# Tuning a minibinder for a UBA domain-containing protein

The target is a UBA domain-containing protein from Pentapetalae, or possibly one domain of it.

Target sequence: MSRQTSPGSSGDPIADKYITSGLNRDAVPLAVANFGDNPTKVREFADHYTRLRDMGFSSNAVGEALLMFDNDTEKALAYLLNNSS

Starting binder sequence: SRERLARAFAREARIVFQEHFFRPGIDARKKREVARVALELIAELEESGPRLRSAEEFFEIFKKYFRRLAEIRGLSDEEAERGLERIRRRAIQ

The predicted pose of the binder on its target:
């Protein structure tokens, strides 16, 4: 009867929960895949992701850098600034 | 809009800070300092943005952090002023 019709439409109820709560829809699947259903880590990752995206870095570059440096935003940004010309 | 203005300053900050990362002679420690300054700027823009009413107010926040960057990188006054004017023109127009 009532199926998932959440904005995520990902088929992943965990990811859809976070996206419905307002977190970045591109960041959430990456965060859940790497941290699981951990609200603190998923929110932190999504917040850092959005911040770096607002600076104009590409979706793929931001996701890669944050995961590469274990969500250390200082190291991720330094990497992005050095490797994006 | 305030949201669009804040995003514009964030993008300009990226461009300016990235230019300083590619200057000859900057080492890894200084690259990390530049990244830290950039993150502090973005955090202040996010925190202050709802209260700010004009592009000039956003520019004043950016100017503070740009001056810290200029000191870290040893920019001449001319280089620093050119960078600030470029950001002002693009963001305030």
């Amino acid at each position: 009867m009532s199926r998932q019709t959440s904005p995520g439409s990902s088929g992943d109820p965990i990811a859809d929960k976070y996206i419905t709560s307002g977190l970045n829809r591109d960041a959430v699947p990456l965060a859940v895949a790497n941290f699981g259903d951990n609200p603190t880590k998923v929110r932190e990752f999504a917040d850092h992701y959005t911040r770096l995206r607002d600076m104009g870095f590409s979706s793929n570059a931001v996701g890669e850098a944050l995961l590469m440096f274990d969500n250390d935003t200082e190291k991720a940004l330094a990497y992005l600034l050095n490797n994006s010309s | 809009s305030r949201e669009r203005l804040a995003r514009a300053f964030a993008r300009e900050a990226r461009i300016v800070f990235q230019e300083h990362f590619f200057r000859p002679g900057i080492d890894a420690r200084k690259k990390r300092e530049v990244a830290r300054v950039a993150l502090e700027l973005i955090a202040e823009l996010e925190e202050s943005g709802p209260r700010l009413r004009s592009a000039e107010e956003f520019f004043e926040i950016f100017k503070k952090y740009f001056r810290r960057l200029a000191e870290i990188r040893g920019l001449s006054d001319e280089e620093a002023e050119r960078g600030l004017e470029r950001i002002r023109r693009r963001a305030i127009q």

All structures and outcomes here are computational predictions, and none has been tested by experiment.

## 1. L39K

Leu39, on the binder's second helix, rests against the target's Thr73, Glu74 and Leu77. Is it true that the L39K variant binds less tightly than the starting design?

Yes, it is predicted to bind far less tightly, and it has no reliable placement on the target. Although lysine could in principle pair with Glu74, this site probably needs a nonpolar side chain. The starting sequence remains the working design.

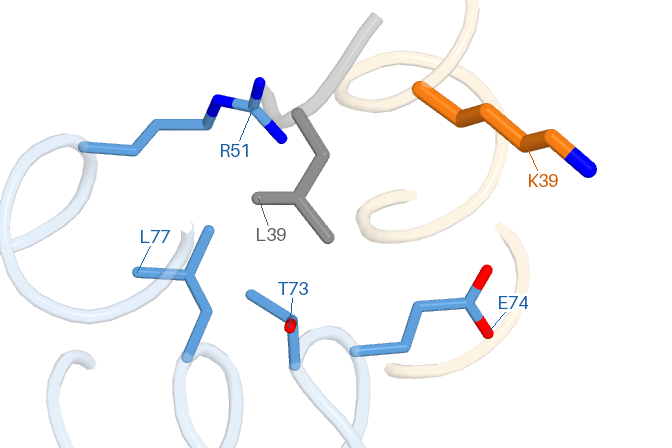
L39K is laid onto the earlier design's pose, with the old side chain in gray, the new one in orange, and target Arg51, Thr73, Glu74 and Leu77 in blue. In every panel, a dashed line is a polar contact in that particular model; the text goes by what most predictions agree on, which may be fewer bonds.

## 2. R14A+A35V

The binder's Arg14, on helix 1, lies against target Met55 and Phe57 and hydrogen-bonds to the backbone of Gly56. Its Ala35, on helix 2, meets target Leu77 and Ala78. Were the binder to carry R14A+A35V, how would it fare?

Likely far worse than the working design. No trustworthy complex emerges. Alanine gives up arginine's reach, and branched valine may crowd a close fit, but this variant alone cannot separate the two effects.

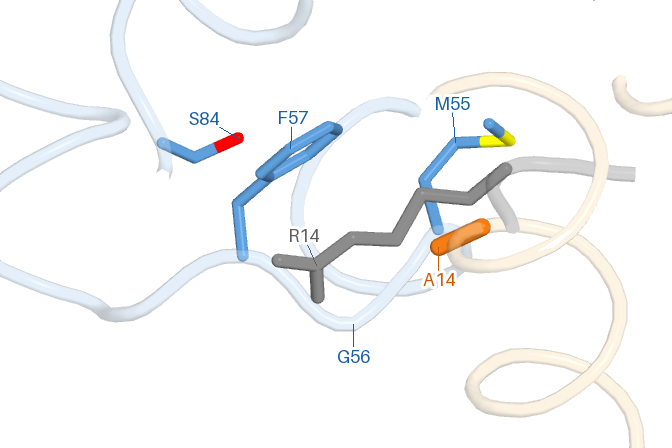
R14A is shown with target Met55, Gly56, Phe57 and Ser84.

## 3. A38G

Ala38, on binder helix 2, only grazes the target's Met55 and Leu77. Does A38G improve binding, or is it a liability?

It is a predicted liability, and the binder's position becomes uncertain. With so little contact to lose, the cause may lie in the helix itself: glycine makes a backbone more flexible and could loosen the support for neighboring interface residues.

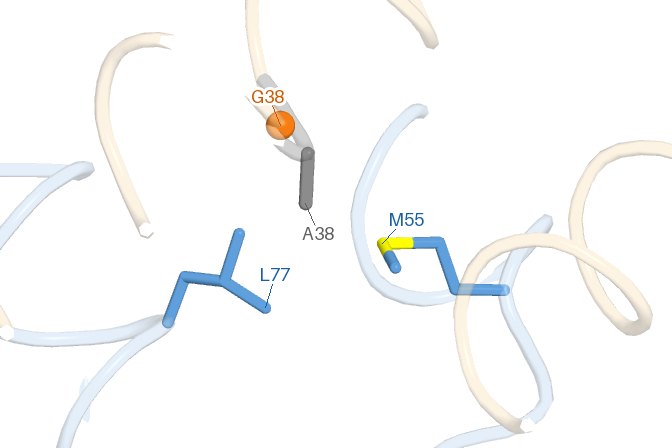
A38G appears beside target Met55 and Leu77.

## 4. A10W+L39H

Binder Ala10, on helix 1, sits against target Met55, while binder Leu39 covers target Thr73, Glu74 and Leu77. Is it true that A10W+L39H loosens binding?

Yes, predicted binding is much weaker, with no dependable arrangement of the two proteins. Tryptophan may be too large for the space, and histidine is a more polar, differently shaped substitute for leucine. Either or both could be responsible.

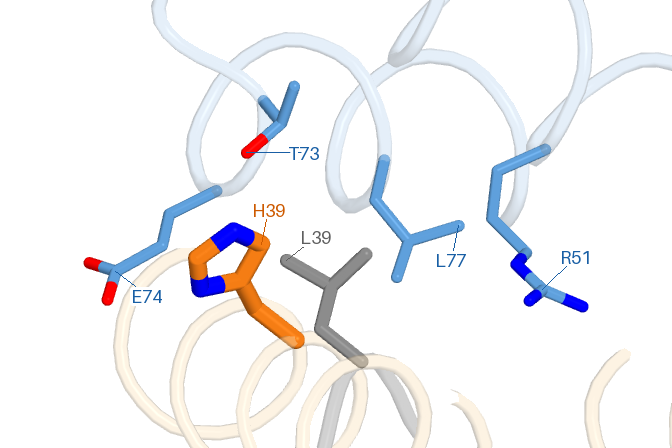
L39H is shown among target Arg51, Thr73, Glu74 and Leu77.

## 5. R14A

This variant changes only binder Arg14, which contacts target Met55, Phe57 and the Gly56 backbone. How would a binder carrying R14A fare against the working design?

Likely worse. Its placement is unreliable, suggesting that arginine helps hold this version of the interface together. The drop is smaller than with R14A+A35V, so valine at binder position 35 probably adds harm in that pair.

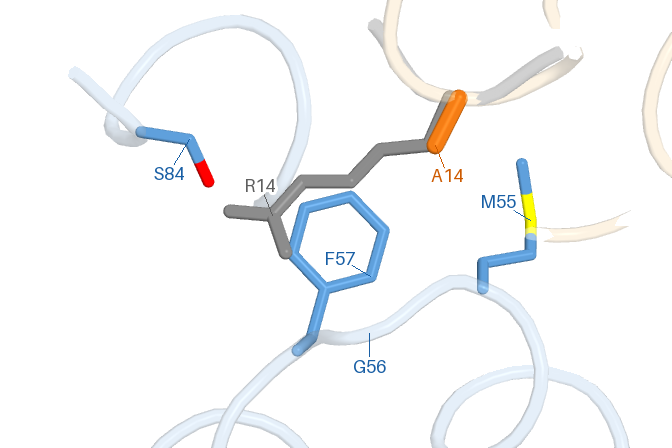
R14A appears with target Met55, Gly56, Phe57 and Ser84.

## 6. R36T

Arg36, on binder helix 2, leans on the target's Glu74. Does R36T help binding or hinder it?

It is predicted to hinder binding, and the complex is too uncertain to reveal new contacts. Threonine is short, uncharged and less comfortable in a helix, so it may sacrifice both local stability and attraction to the acidic Glu74.

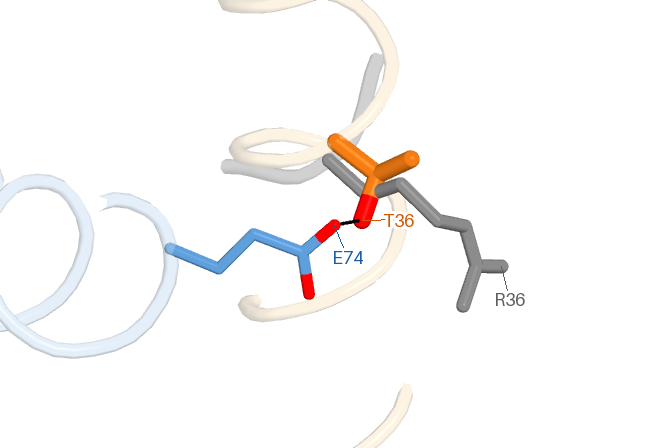
R36T is shown next to target Glu74.

## 7. Q18K

Gln18, on binder helix 1, rests on target Leu81 and hydrogen-bonds to the backbone of target Ser84. Is it true that the Q18K variant binds less tightly?

No, it is predicted to bind more tightly, and Q18K enters the working design. Lys18 merely brushes target Leu81, Ser84 and Ser85. Elsewhere, binder Arg14 moves its hydrogen bond from the backbone of target Gly56 to that of Met55, binder Glu46 settles against target Arg51, and binder Arg7 loses its salt bridge with target Asp54. These mixed changes do not clearly explain the gain.

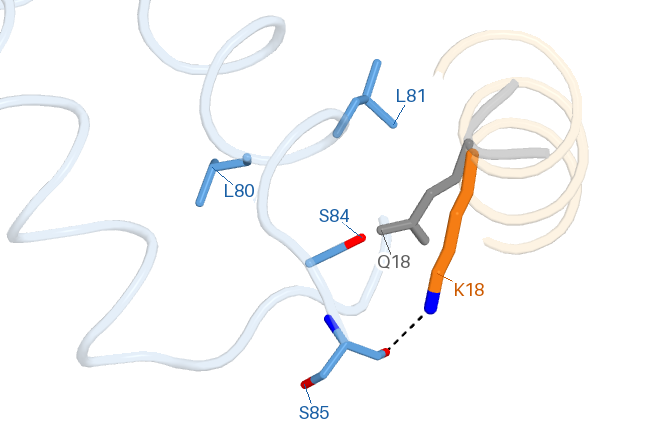
Q18K is shown with target Leu80, Leu81, Ser84 and Ser85.

## 8. R14A

With Lys18 in the binder, its Arg14 lies across target Met55 and Phe57 and hydrogen-bonds to the Met55 backbone. Were this design to carry R14A, how would it fare?

Likely worse than the working design. Ala14 still touches both target residues, but its methyl side chain cannot make the hydrogen bond. That loss, along with the smaller surface, plausibly accounts for the decline here.

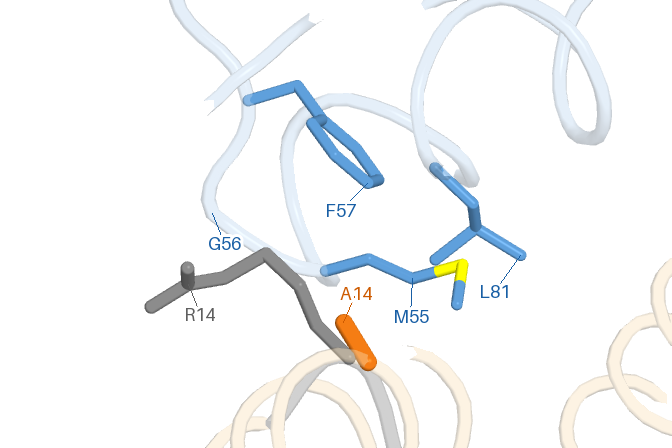
R14A appears near target Met55, Gly56, Phe57 and Leu81.

## 9. R14Y

The same binder arginine, with its contacts to target Met55 and Phe57, now gives way to an aromatic ring. Does R14Y improve binding, or is it a liability?

It is a severe liability in the prediction, leaving no credible bound arrangement. A broad, rigid tyrosine may not fit where a slender, flexible arginine can bend toward the target's backbone.

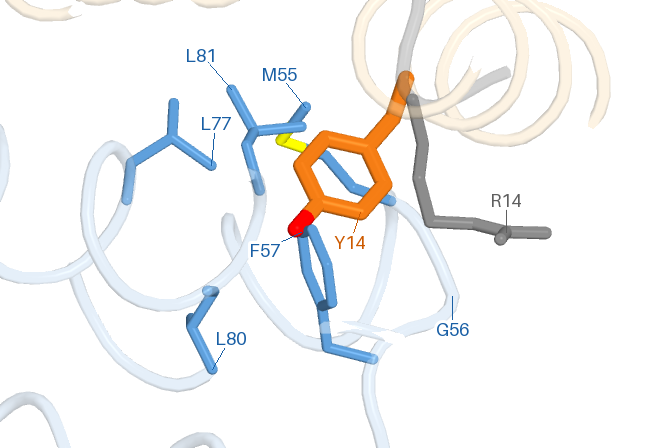
R14Y is laid onto the earlier design's pose beside target Met55, Gly56, Phe57, Leu77, Leu80 and Leu81.

## 10. E46D

Glu46, on binder helix 2, lies against target Arg51 and forms a salt bridge with it, close to the like-charged target Asp54. Is it true that E46D weakens binding?

No, predicted binding is roughly equal, and the working design keeps Glu46. The shorter Asp46 loses the packing but retains the salt bridge and stays near Asp54. Binder Arg36 also gains a salt bridge with target Glu74. Charge seems to matter more than length at position 46.

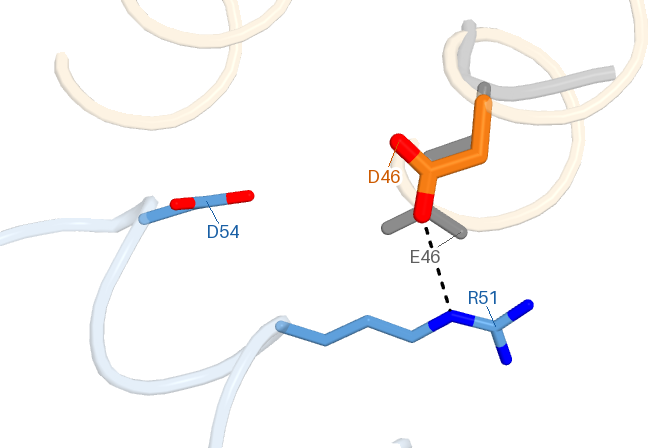
E46D is shown with target Arg51 and Asp54.

## 11. R11L+R14I

On binder helix 1, Arg11 touches target Met55 and Gly56, while Arg14 contacts target Met55 and Phe57 and bonds to the Met55 backbone. How would the binder fare with R11L+R14I?

Likely far worse, and where it would sit is unclear. Hydrophobic side chains might seem suited to methionine and phenylalanine, but these remove positive charge and hydrogen bonding, and isoleucine adds bulk near the backbone. Neither mutation can be blamed individually.

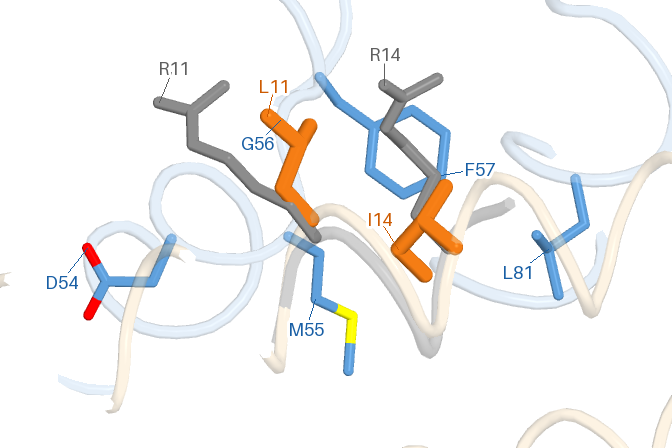
R11L+R14I appears with target Asp54, Met55, Gly56, Phe57 and Leu81.

## 12. L39R

Binder Leu39 still nestles against target Thr73, Glu74 and Leu77. Is L39R an improvement or a liability?

It is predicted to be a major liability, with no convincing docked position. Arginine thus behaves as lysine does, strengthening the inference that this patch needs hydrophobic packing and tolerates a long, positive side chain poorly.

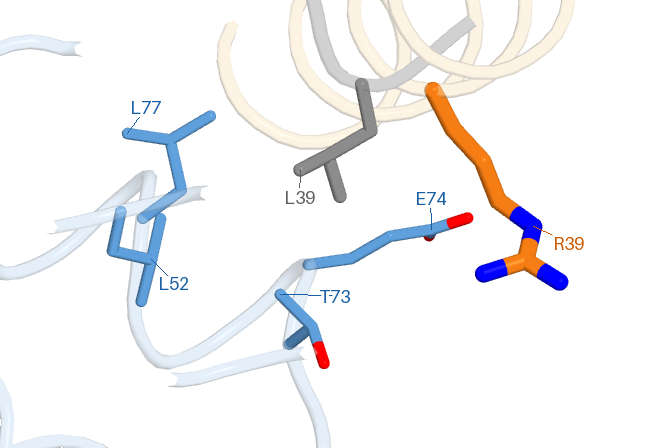
L39R is laid onto the earlier design's pose among target Leu52, Thr73, Glu74 and Leu77.

## 13. A13K+R32Q

Ala13, on binder helix 1, scarcely reaches target Met55. Arg32, on binder helix 2, presses against target Lys75 despite their shared positive charge. Is it true that the A13K+R32Q variant binds less tightly?

Yes, far less tightly in the prediction. Lys13 forms a salt bridge with target Asp54, and Gln32 removes the like-charge pairing, only skimming target Glu74, Lys75 and Ala78. However, binder Arg7 and Ala10 lose their packing against target Asp54 and Met55, respectively. Lost packing may outweigh the better charge pairing, though each mutation's share is unknown.

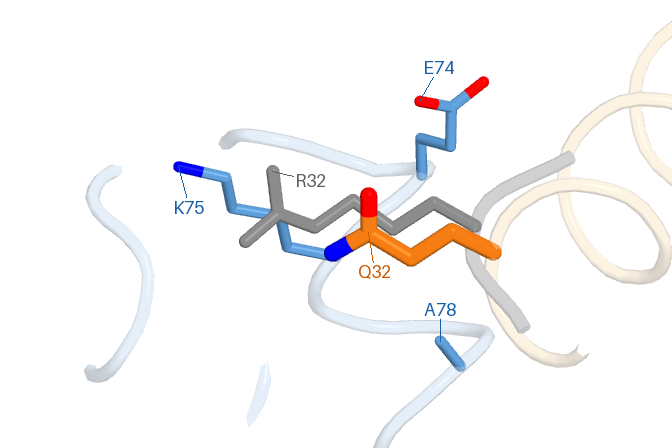
R32Q is shown beside target Glu74, Lys75 and Ala78.

## 14. A43D

Ala43, on binder helix 2, makes glancing contact with target Arg51. Were the binder to carry A43D, how would it compare with the working design?

It would likely fare worse. Asp43 forms a salt bridge with Arg51, but binder Glu46 loses both its bridge and its packing there. Binder Lys18 gains contact with target Ser85, while binder Arg7 slips off target Asp54. The new acid appears to compete for a partner that is already engaged.

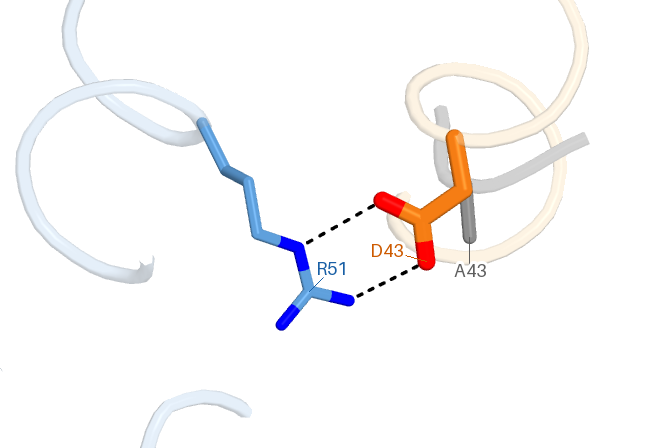
A43D appears next to target Arg51.

## 15. R7N+K18V

On binder helix 1, Arg7 rests against target Asp54, and Lys18 lightly touches target Leu81, Ser84 and Ser85. Does R7N+K18V strengthen binding or undermine it?

It is predicted to undermine binding badly, and the binder cannot be placed reliably. Both replacements are shorter, uncharged and less favorable in a helix, so either could weaken this side of the interface.

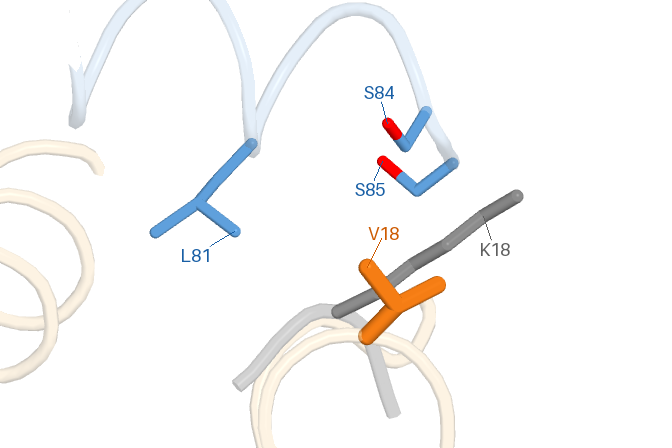
K18V is shown with target Leu81, Ser84 and Ser85.

## 16. I42V+I87M

Ile42, on binder helix 2, contacts target Arg51 and Met55. Ile87, on binder helix 4, has no consistent contact with the target. Is it true that I42V+I87M reduces binding?

No, predicted binding is tighter, and both mutations join the working design. Val42 keeps the same partners, and binder Leu39 now reaches target Arg51. Binder Ala10 and Glu46 lose packing against target Met55 and Arg51, respectively. The smaller valine may let the helix settle differently, or methionine may adjust the binder's own fold; the credit cannot be divided.

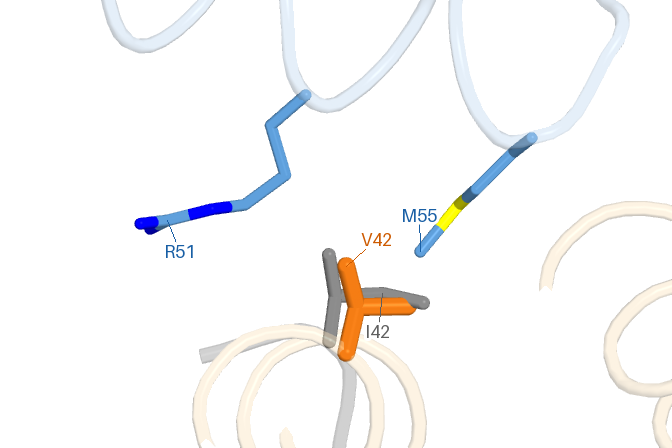
I42V appears with target Arg51 and Met55.

## 17. A6R

Ala6, early in binder helix 1, makes no lasting contact with the target. How would the binder fare with A6R?

Likely better, and the working design takes up the mutation. Arg6 forms a salt bridge with target Asp54, while binder Ala10 gains packing against target Asp54 and Met55. The long side chain probably helps by reaching an available charge without displacing existing contacts.

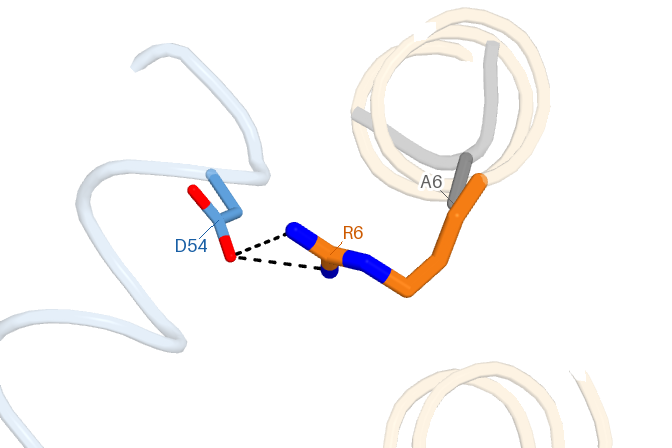
A6R is shown beside target Asp54.

## 18. R14A

In the current working design, Arg14 lies along target Met55, Gly56 and Phe57 and hydrogen-bonds to the Met55 backbone. Does R14A improve binding here, or is it a liability?

Neither: it is predicted to be about neutral, and Arg14 stays. Ala14 keeps only the packing against Met55, and binder Ala10 loses its contact with target Asp54. Since R14A is costly in earlier designs, the intervening mutations, perhaps through binder Arg6's salt bridge, seem to reduce the dependence on Arg14.

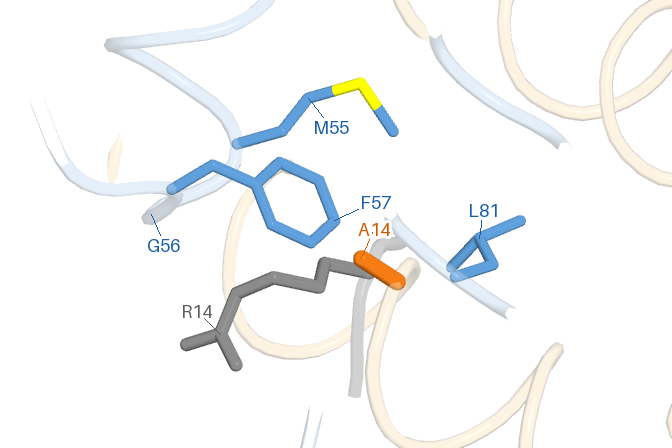
R14A is shown with target Met55, Gly56, Phe57 and Leu81.

## The resulting design

The best design carries A6R+Q18K+I42V+I87M. It is predicted to bind far better than the starting design, and its interface is modelled with confidence.

Final binder sequence: SRERLRRAFAREARIVFKEHFFRPGIDARKKREVARVALELVAELEESGPRLRSAEEFFEIFKKYFRRLAEIRGLSDEEAERGLERMRRRAIQ

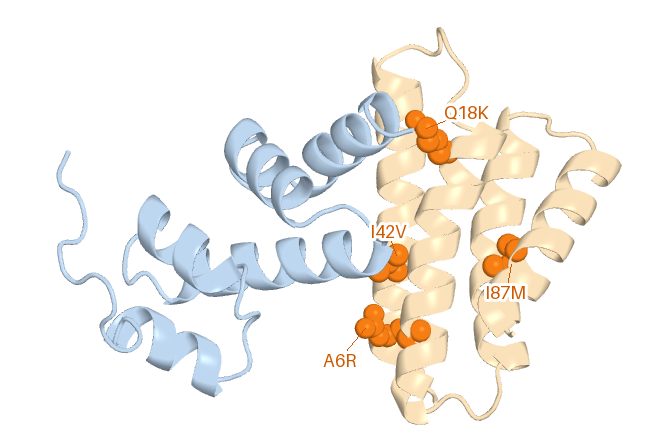
The whole final complex shows the target in pale blue and the binder in pale orange, with side chains that differ from the start as orange spheres.

## What this target wants from a binder

The predictions favor two helices that present a closely fitted nonpolar center to the target's Met55, Leu77 and Ala78. In the binder, that means leucine at 39, small alanines at 10, 35 and 38, and a modest hydrophobic residue at 42, where valine is supported only together with Met87. Binder Phe22 covers target Ala78, Leu81 and Asn82, and binder Lys31 hydrogen-bonds to Asn82, though no variant tests either.

Around this center, the predictions favor charged side chains. Binder Arg6 pairs with target Asp54, either acid at binder position 46 pairs with target Arg51, and binder Arg36 lies against target Glu74. Lysine is preferred to glutamine at binder position 18, and in the final complex it hydrogen-bonds to the backbone of target Leu81 and Ser84. Arginine is the safest choice at binder position 14, although alanine is about as good in the final design.

The predictions argue against positive charge at binder position 39, tyrosine at 14, glycine at 38, threonine at 36, and an acid at 43 that competes with Glu46. They favor a new salt bridge when the surrounding contacts survive its arrival.